# Nanobody substitutions against a J domain-containing protein

Target, a J domain-containing protein or one domain of it: MNDYFKDEISKYIFYLVELKGKLQLDFLGVNITHYSNKKVAERWYKEIVKLIHPDKCNHPKATEAMQALEKLYSGMK

Starting nanobody, numbered sequentially along the chain: QVQLVESGGGVVQAGGSLRLSCAASGSTSSILLWAWYRQAPGNVRRLVAAISAKTGTTNYEDSVRGRFTISRDNAENTVSLQMNSLKPEDTAIYYCNVPSRSGPGGSFSFSWGQGTQVTVSS

Nothing here rests on binding measurements; every structure and effect was predicted by computation.

## Design 1: Lys52 and Ile104

The starting nanobody, as parent, received lysine in place of Ser52, a CDR2 residue resting against target Phe27, and isoleucine in place of Pro104, a CDR3 residue with no lasting target contact. With these in place, predicted binding fell. No reliable pose emerged, but a long, charged lysine may have been a poor neighbour for the aromatic ring.

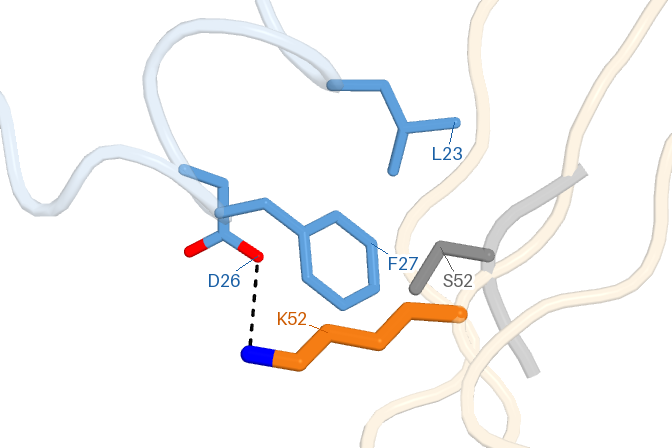
Lysine in place of Ser52 near target Leu23, Asp26 and Phe27, with the old side chain gray, the new one orange and target residues blue. Throughout, dashed lines are the polar contacts of just the one model drawn; only those that persist from model to model count as bonds in the text.

## Design 2: Thr33 and Ile108

This design had threonine in place of Leu33 in CDR1, which lay against target Phe14, Leu19, Leu23 and Phe27, and isoleucine in place of Phe108 in CDR3, which met target Asp7, Lys11 and Tyr15. Under these substitutions, the modelled interface became weaker. The pose was uncertain, though small, polar threonine would probably have covered that hydrophobic patch less well.

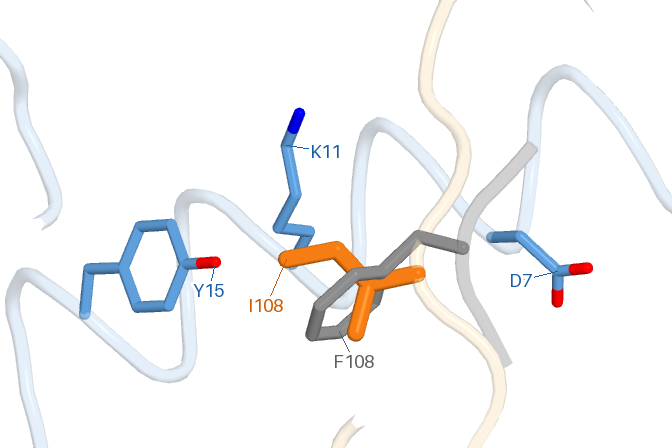
Isoleucine in place of Phe108, overlaid on the parent's pose, with target Asp7, Lys11 and Tyr15.

## Design 3: Tyr52, Trp59 and Tyr105

The substitutions were tyrosine in place of Ser52, tryptophan in place of Asn59 and tyrosine in place of Gly105. Ser52 touched target Phe27, and Gly105 had no regular partner. Asn59, in CDR2, lay against target Lys20 and Leu23 and hydrogen-bonded to the Lys20 backbone. The computed verdict was reduced binding. The binder could not be placed reliably, perhaps because the large rings crowded CDR2.

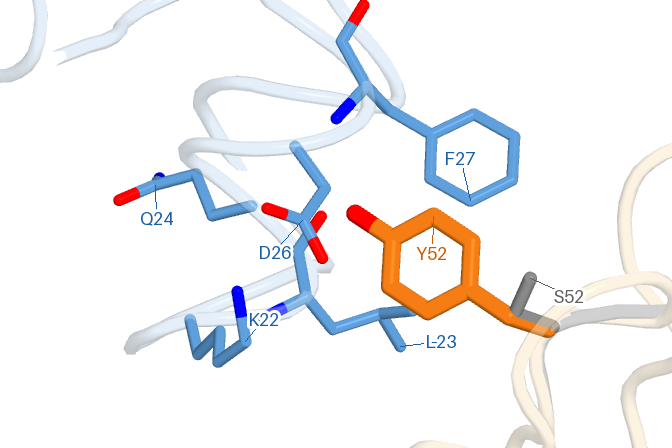
Tyrosine in place of Ser52, overlaid on the parent's pose, with target Lys22, Leu23, Asp26 and Phe27.

## Design 4: Ile32 and Asn52

Isoleucine in place of Leu32 in CDR1 came with asparagine in place of Ser52. Both old residues touched target Phe27. As a variant of the parent, this was a weaker predicted binder. Its contacts were unresolved, but the response to such modest changes suggested a shape-sensitive fit around that ring.

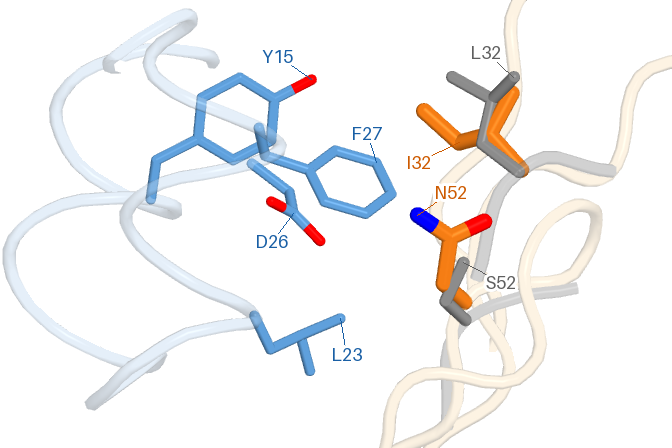
Isoleucine in place of Leu32 and asparagine in place of Ser52, near target Leu23, Asp26 and Phe27.

## Design 5: Trp32 and Tyr50

The binder took tryptophan in place of Leu32, which leaned on target Phe27, and tyrosine in place of Ala50, a CDR2 residue that grazed target Leu19 and Leu23. With both in place, predicted binding dropped. There was no dependable pose, and the added bulk may have held the surfaces apart.

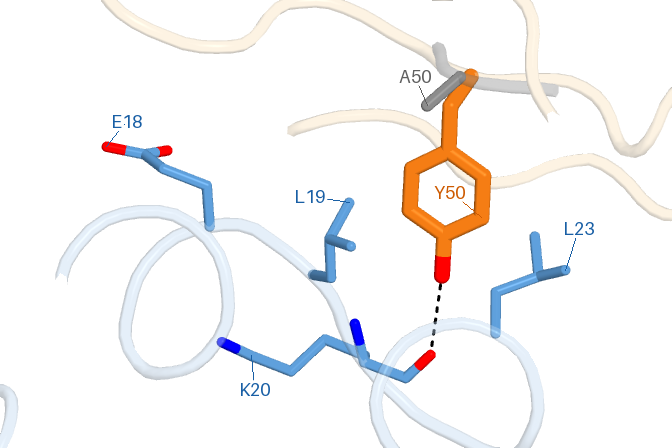
Tyrosine in place of Ala50, with target Glu18, Leu19, Lys20 and Leu23.

## Design 6: Met59 and Val110

This design had methionine in place of Asn59, which touched target Lys20 and Leu23 and hydrogen-bonded to the Lys20 backbone, and valine in place of Phe110, a CDR3 residue lying on target Phe14. Under these substitutions, the modelled interface became stronger, and the design became the parent.

Met59 lost the hydrogen bond but reached target Leu19 as well as Lys20 and Leu23, while Val110 only brushed target Phe14. A flexible, nonpolar side chain plausibly suited the two leucines, although neither substitution was tried alone.

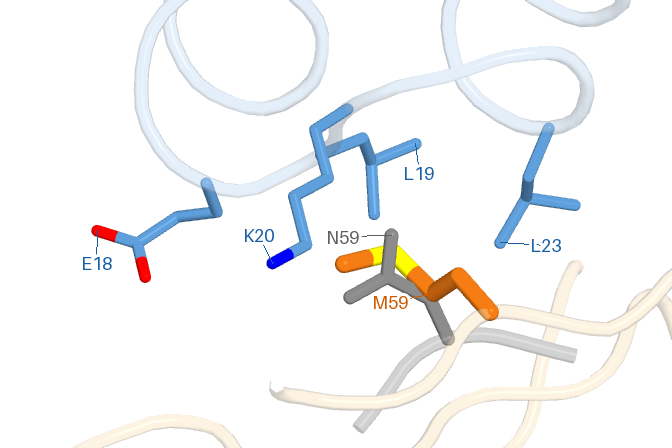
Methionine in place of Asn59, with target Glu18, Leu19, Lys20 and Leu23.

## Design 7: Trp33, Gln97 and Met108

The substitutions were tryptophan in place of Leu33, glutamine in place of Asn97 and methionine in place of Phe108. In the new parent, Leu33 met target Phe27, Asn97 in CDR3 skimmed target Phe14, and Phe108 covered target Asp7, Ser10, Lys11 and Phe14. The computed verdict was greatly reduced binding. No pose could be trusted, but tryptophan may have been too large for the space beside target Phe27.

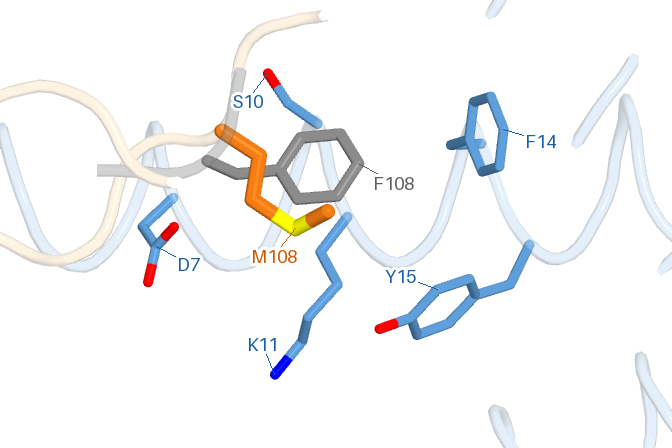
Methionine in place of Phe108, overlaid on the parent's pose, with target Asp7, Ser10, Lys11, Phe14 and Tyr15.

## Design 8: Ile50, Lys106 and Asn108

This design combined isoleucine in place of Ala50, lysine in place of Gly106 and asparagine in place of Phe108. Ala50 grazed target Leu23, Gly106 in CDR3 had no stable partner, and Phe108 lay along the target helix from Asp7 to Phe14. The variant was predicted to bind far more weakly than the parent. Its placement was unclear, though polar Asn108 may have offered that helix too little hydrophobic surface.

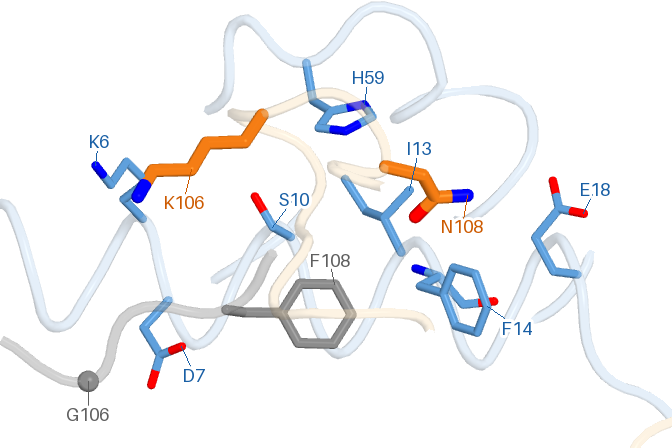
Asparagine in place of Phe108 and lysine in place of Gly106, overlaid on the parent's pose, with target Lys6, Asp7, Ser10 and Phe14.

## Design 9: Ala52, Leu59 and Ala101

The binder took alanine in place of Ser52, leucine in place of Met59 and alanine in place of Arg101. Ser52 lightly touched target Leu23 and Phe27, and Met59 rested on target Leu19, Lys20 and Leu23. Arg101, in CDR3, sat near the similarly positive target Lys11. With these in place, predicted binding fell sharply, and the pose was unresolved. Any relief of charge repulsion was apparently outweighed, perhaps because branched leucine fitted less well than methionine.

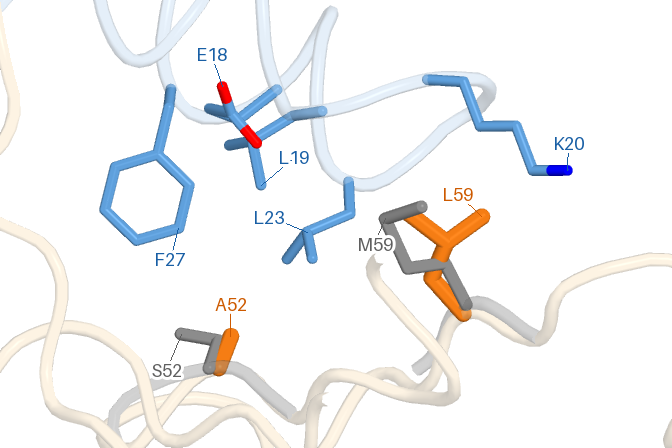
Leucine in place of Met59 and alanine in place of Ser52, overlaid on the parent's pose, with target Leu19, Lys20, Leu23 and Phe27.

## Design 10: Ile50 and Arg59

Isoleucine in place of Ala50, at the edge of target Leu23, came with arginine in place of Met59, which met target Leu19, Lys20 and Leu23. Under this pair, the modelled interface became much weaker. No firm contacts could be assigned, but arginine would have brought positive charge beside the target's leucines and Lys20.

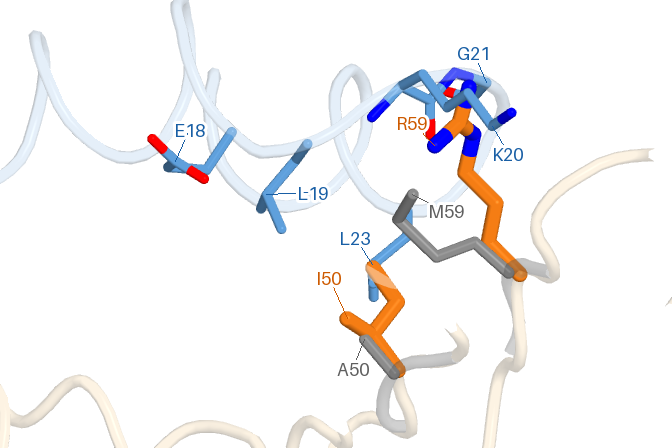
Arginine in place of Met59 and isoleucine in place of Ala50, overlaid on the parent's pose, with target Leu19, Lys20 and Leu23.

## Design 11: Val32 and Trp33

This design had valine in place of Leu32 and tryptophan in place of Leu33, both of which touched target Phe27. The computed verdict was much poorer binding, with no settled pose. Shortening one side chain and enlarging its neighbour probably spoiled the surface that received the ring.

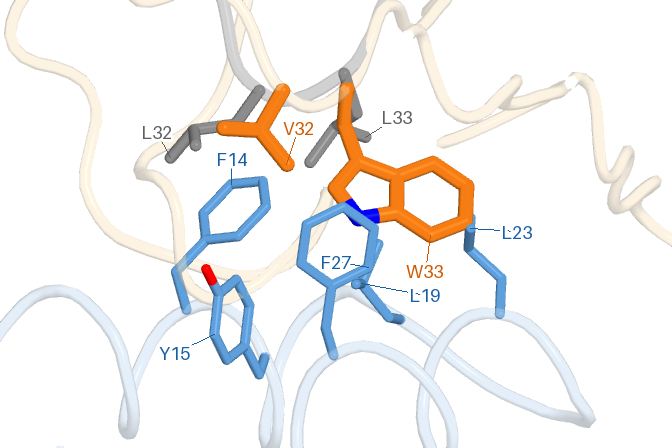
Valine in place of Leu32 and tryptophan in place of Leu33, overlaid on the parent's pose, with target Phe14, Leu19, Leu23 and Phe27.

## Design 12: Ile32 and Ala52

The substitutions were isoleucine in place of Leu32, which lay on target Phe27, and alanine in place of Ser52, which brushed target Leu23 and Phe27. The variant was a weaker predicted binder than the parent. The pose was doubtful, but since neither change added bulk, branching at position 32 or the hydroxyl at 52 may have mattered.

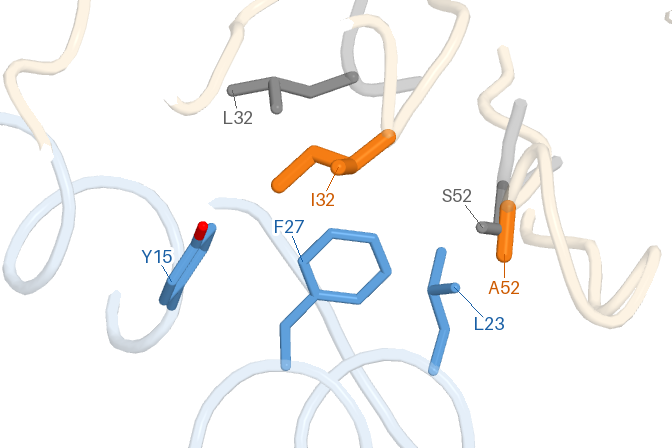
Isoleucine in place of Leu32 and alanine in place of Ser52, with target Tyr15, Leu23 and Phe27.

## Design 13: Phe33 and Arg57

The binder took phenylalanine in place of Leu33, which touched target Phe27, and arginine in place of Thr57, a CDR2 residue against target Lys22 and Leu23. With both in place, predicted binding fell steeply. The model gave no clear arrangement. Phe33 may have been too bulky, or Arg57 may have been repelled by target Lys22.

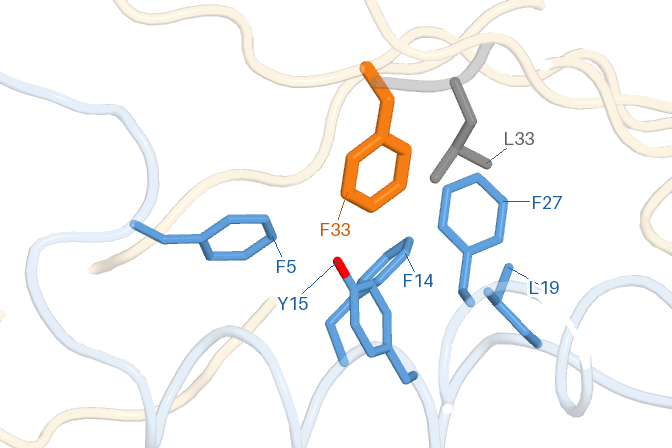
Phenylalanine in place of Leu33, with target Phe14, Tyr15, Leu19 and Phe27.

## Design 14: Glu59 and Lys108

This design had glutamate in place of Met59, which met target Leu19, Lys20 and Leu23, and lysine in place of Phe108, which met target Asp7, Ser10, Lys11 and Phe14. Under these substitutions, the modelled interface became far weaker, and the pose was unreliable. Each new charge had an opposite one nearby on the target, but that seemingly could not make up for lost hydrophobic contact.

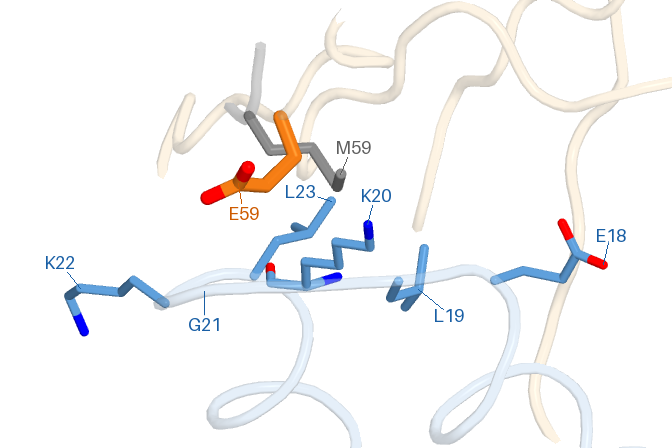
Glutamate in place of Met59, with target Glu18, Leu19, Lys20, Lys22 and Leu23.

## Design 15: Arg99, Ser104 and Trp108

CDR3 received arginine in place of Pro99, serine in place of Pro104 and tryptophan in place of Phe108. Pro99 lay on target Phe14, Pro104 had no lasting contact, and Phe108 covered target Asp7, Ser10, Lys11 and Phe14. The computed verdict was improved binding, making this the parent.

Arg99 kept the contact with target Phe14, Ser104 still had no regular partner, and Trp108 lay against target Lys11, Phe14 and Tyr15. The binder's Arg101 was no longer close to target Lys11. Eased repulsion, broad ring contact and a loop relieved of its prolines could each have contributed.

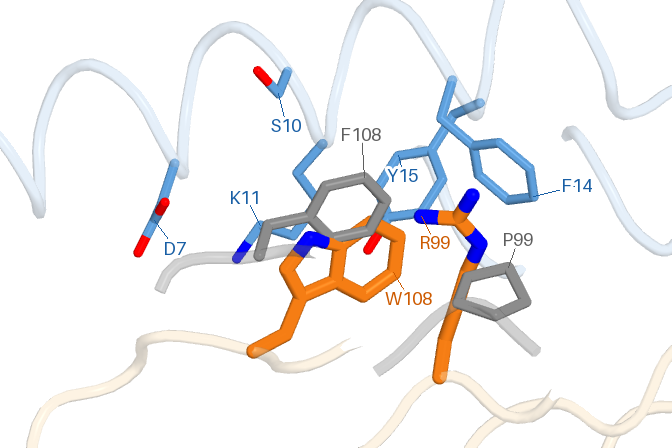
Tryptophan in place of Phe108 and arginine in place of Pro99, with target Lys11, Phe14 and Tyr15.

## Design 16: Lys99 and Asp106

Lysine in place of Arg99, which rested on target Phe14, came with aspartate in place of Gly106, which now skimmed target Glu8 and Lys11. The variant was predicted to bind much more weakly than the parent. Its contacts could not be established. Aspartate may have been repelled by target Glu8, and lysine lacked the flat guanidinium group that lets arginine lie against a ring.

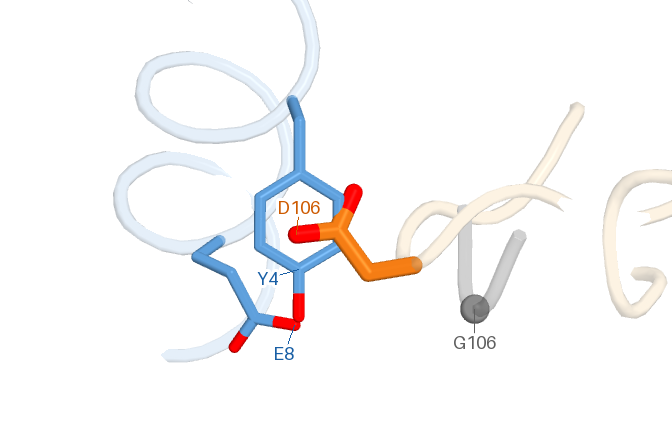
Aspartate in place of Gly106, overlaid on the parent's pose, with target Tyr4 and Glu8.

## Design 17: Arg106 and Leu108

This design had arginine in place of Gly106, which skimmed target Glu8 and Lys11, and leucine in place of Trp108, which met target Lys11, Phe14 and Tyr15. With both in place, predicted binding rose, and the design became the parent.

Arg106 lay against target Glu8, formed a salt bridge with it and made a backbone hydrogen bond to target Lys11. Leu108 retained target Lys11 and Tyr15 but lost Phe14. The charge pairing was a plausible source of the gain, though it was not isolated. Lysine at 106 had accompanied a loss in design 8, so positive charge was no guarantee.

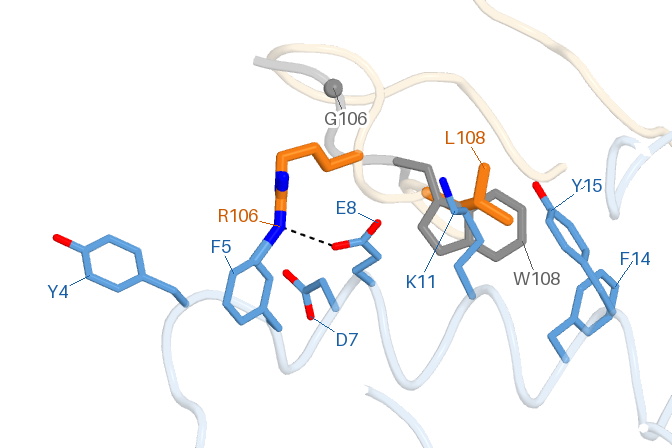
Arginine in place of Gly106 and leucine in place of Trp108, with target Glu8, Lys11, Phe14 and Tyr15.

## Design 18: Lys33 and Asn107

The binder took lysine in place of Leu33, which lay against target Phe14, Leu23 and Phe27, and asparagine in place of Ser107, a CDR3 residue touching target Asp7. Under these substitutions, the modelled interface became much weaker. No credible pose was found, but burying a charge in that hydrophobic patch would probably have been costly.

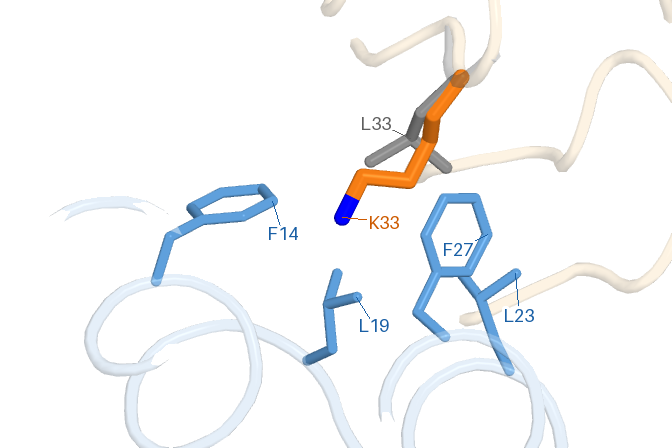
Lysine in place of Leu33, overlaid on the parent's pose, with target Phe14, Leu19, Leu23 and Phe27.

## The final design

Design 17 was the best overall, with far stronger predicted binding than the start and a confidently modelled interface. It carried Met59, Arg99, Ser104, Arg106, Leu108 and Val110.

Final sequence: QVQLVESGGGVVQAGGSLRLSCAASGSTSSILLWAWYRQAPGNVRRLVAAISAKTGTTMYEDSVRGRFTISRDNAENTVSLQMNSLKPEDTAIYYCNVRSRSGSGRSLSVSWGQGTQVTVSS

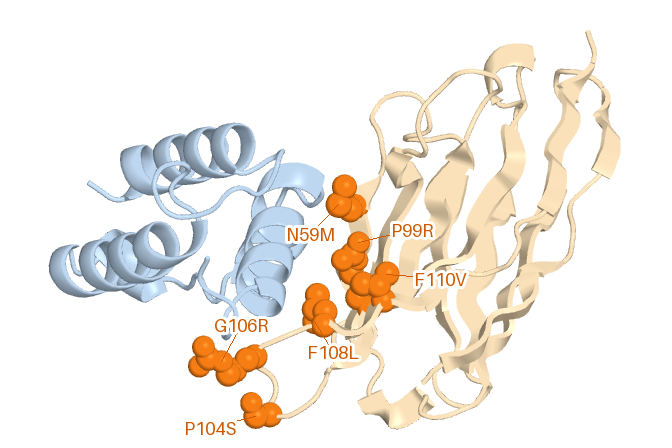
The whole final complex, with the target pale blue, the binder pale orange and side chains that differ from the start as orange spheres.

## What the predictions favored

Substitutions always came in groups, so preferences at single positions remained inferences. The predictions favored hydrophobic cover for the target's Phe14, Leu19, Leu23 and Phe27, supplied by the binder's Leu32, Leu33 and flexible Met59. The binder's Thr57 met target Lys22 and Leu23. In its framework, Tyr60 made a backbone hydrogen bond to target Lys20, and Asp62 formed a salt bridge with the same lysine.

In CDR3, they favored Arg99 against target Phe14, Arg106 paired with target Glu8, and a hydrophobic residue at 108 against target Lys11 and Tyr15. Phenylalanine, tryptophan and leucine each served at 108, whereas isoleucine and methionine appeared only in weaker predicted binders. The binder's Gly105 added a backbone hydrogen bond to target Lys11, and its Ser107 rested on target Asp7.

The predictions argued against replacing the binder's Leu32, Leu33 or Ser52, enlarging Ala50, putting charge at 33, 59 or 108, or placing an acidic side chain at 106 beside target Glu8.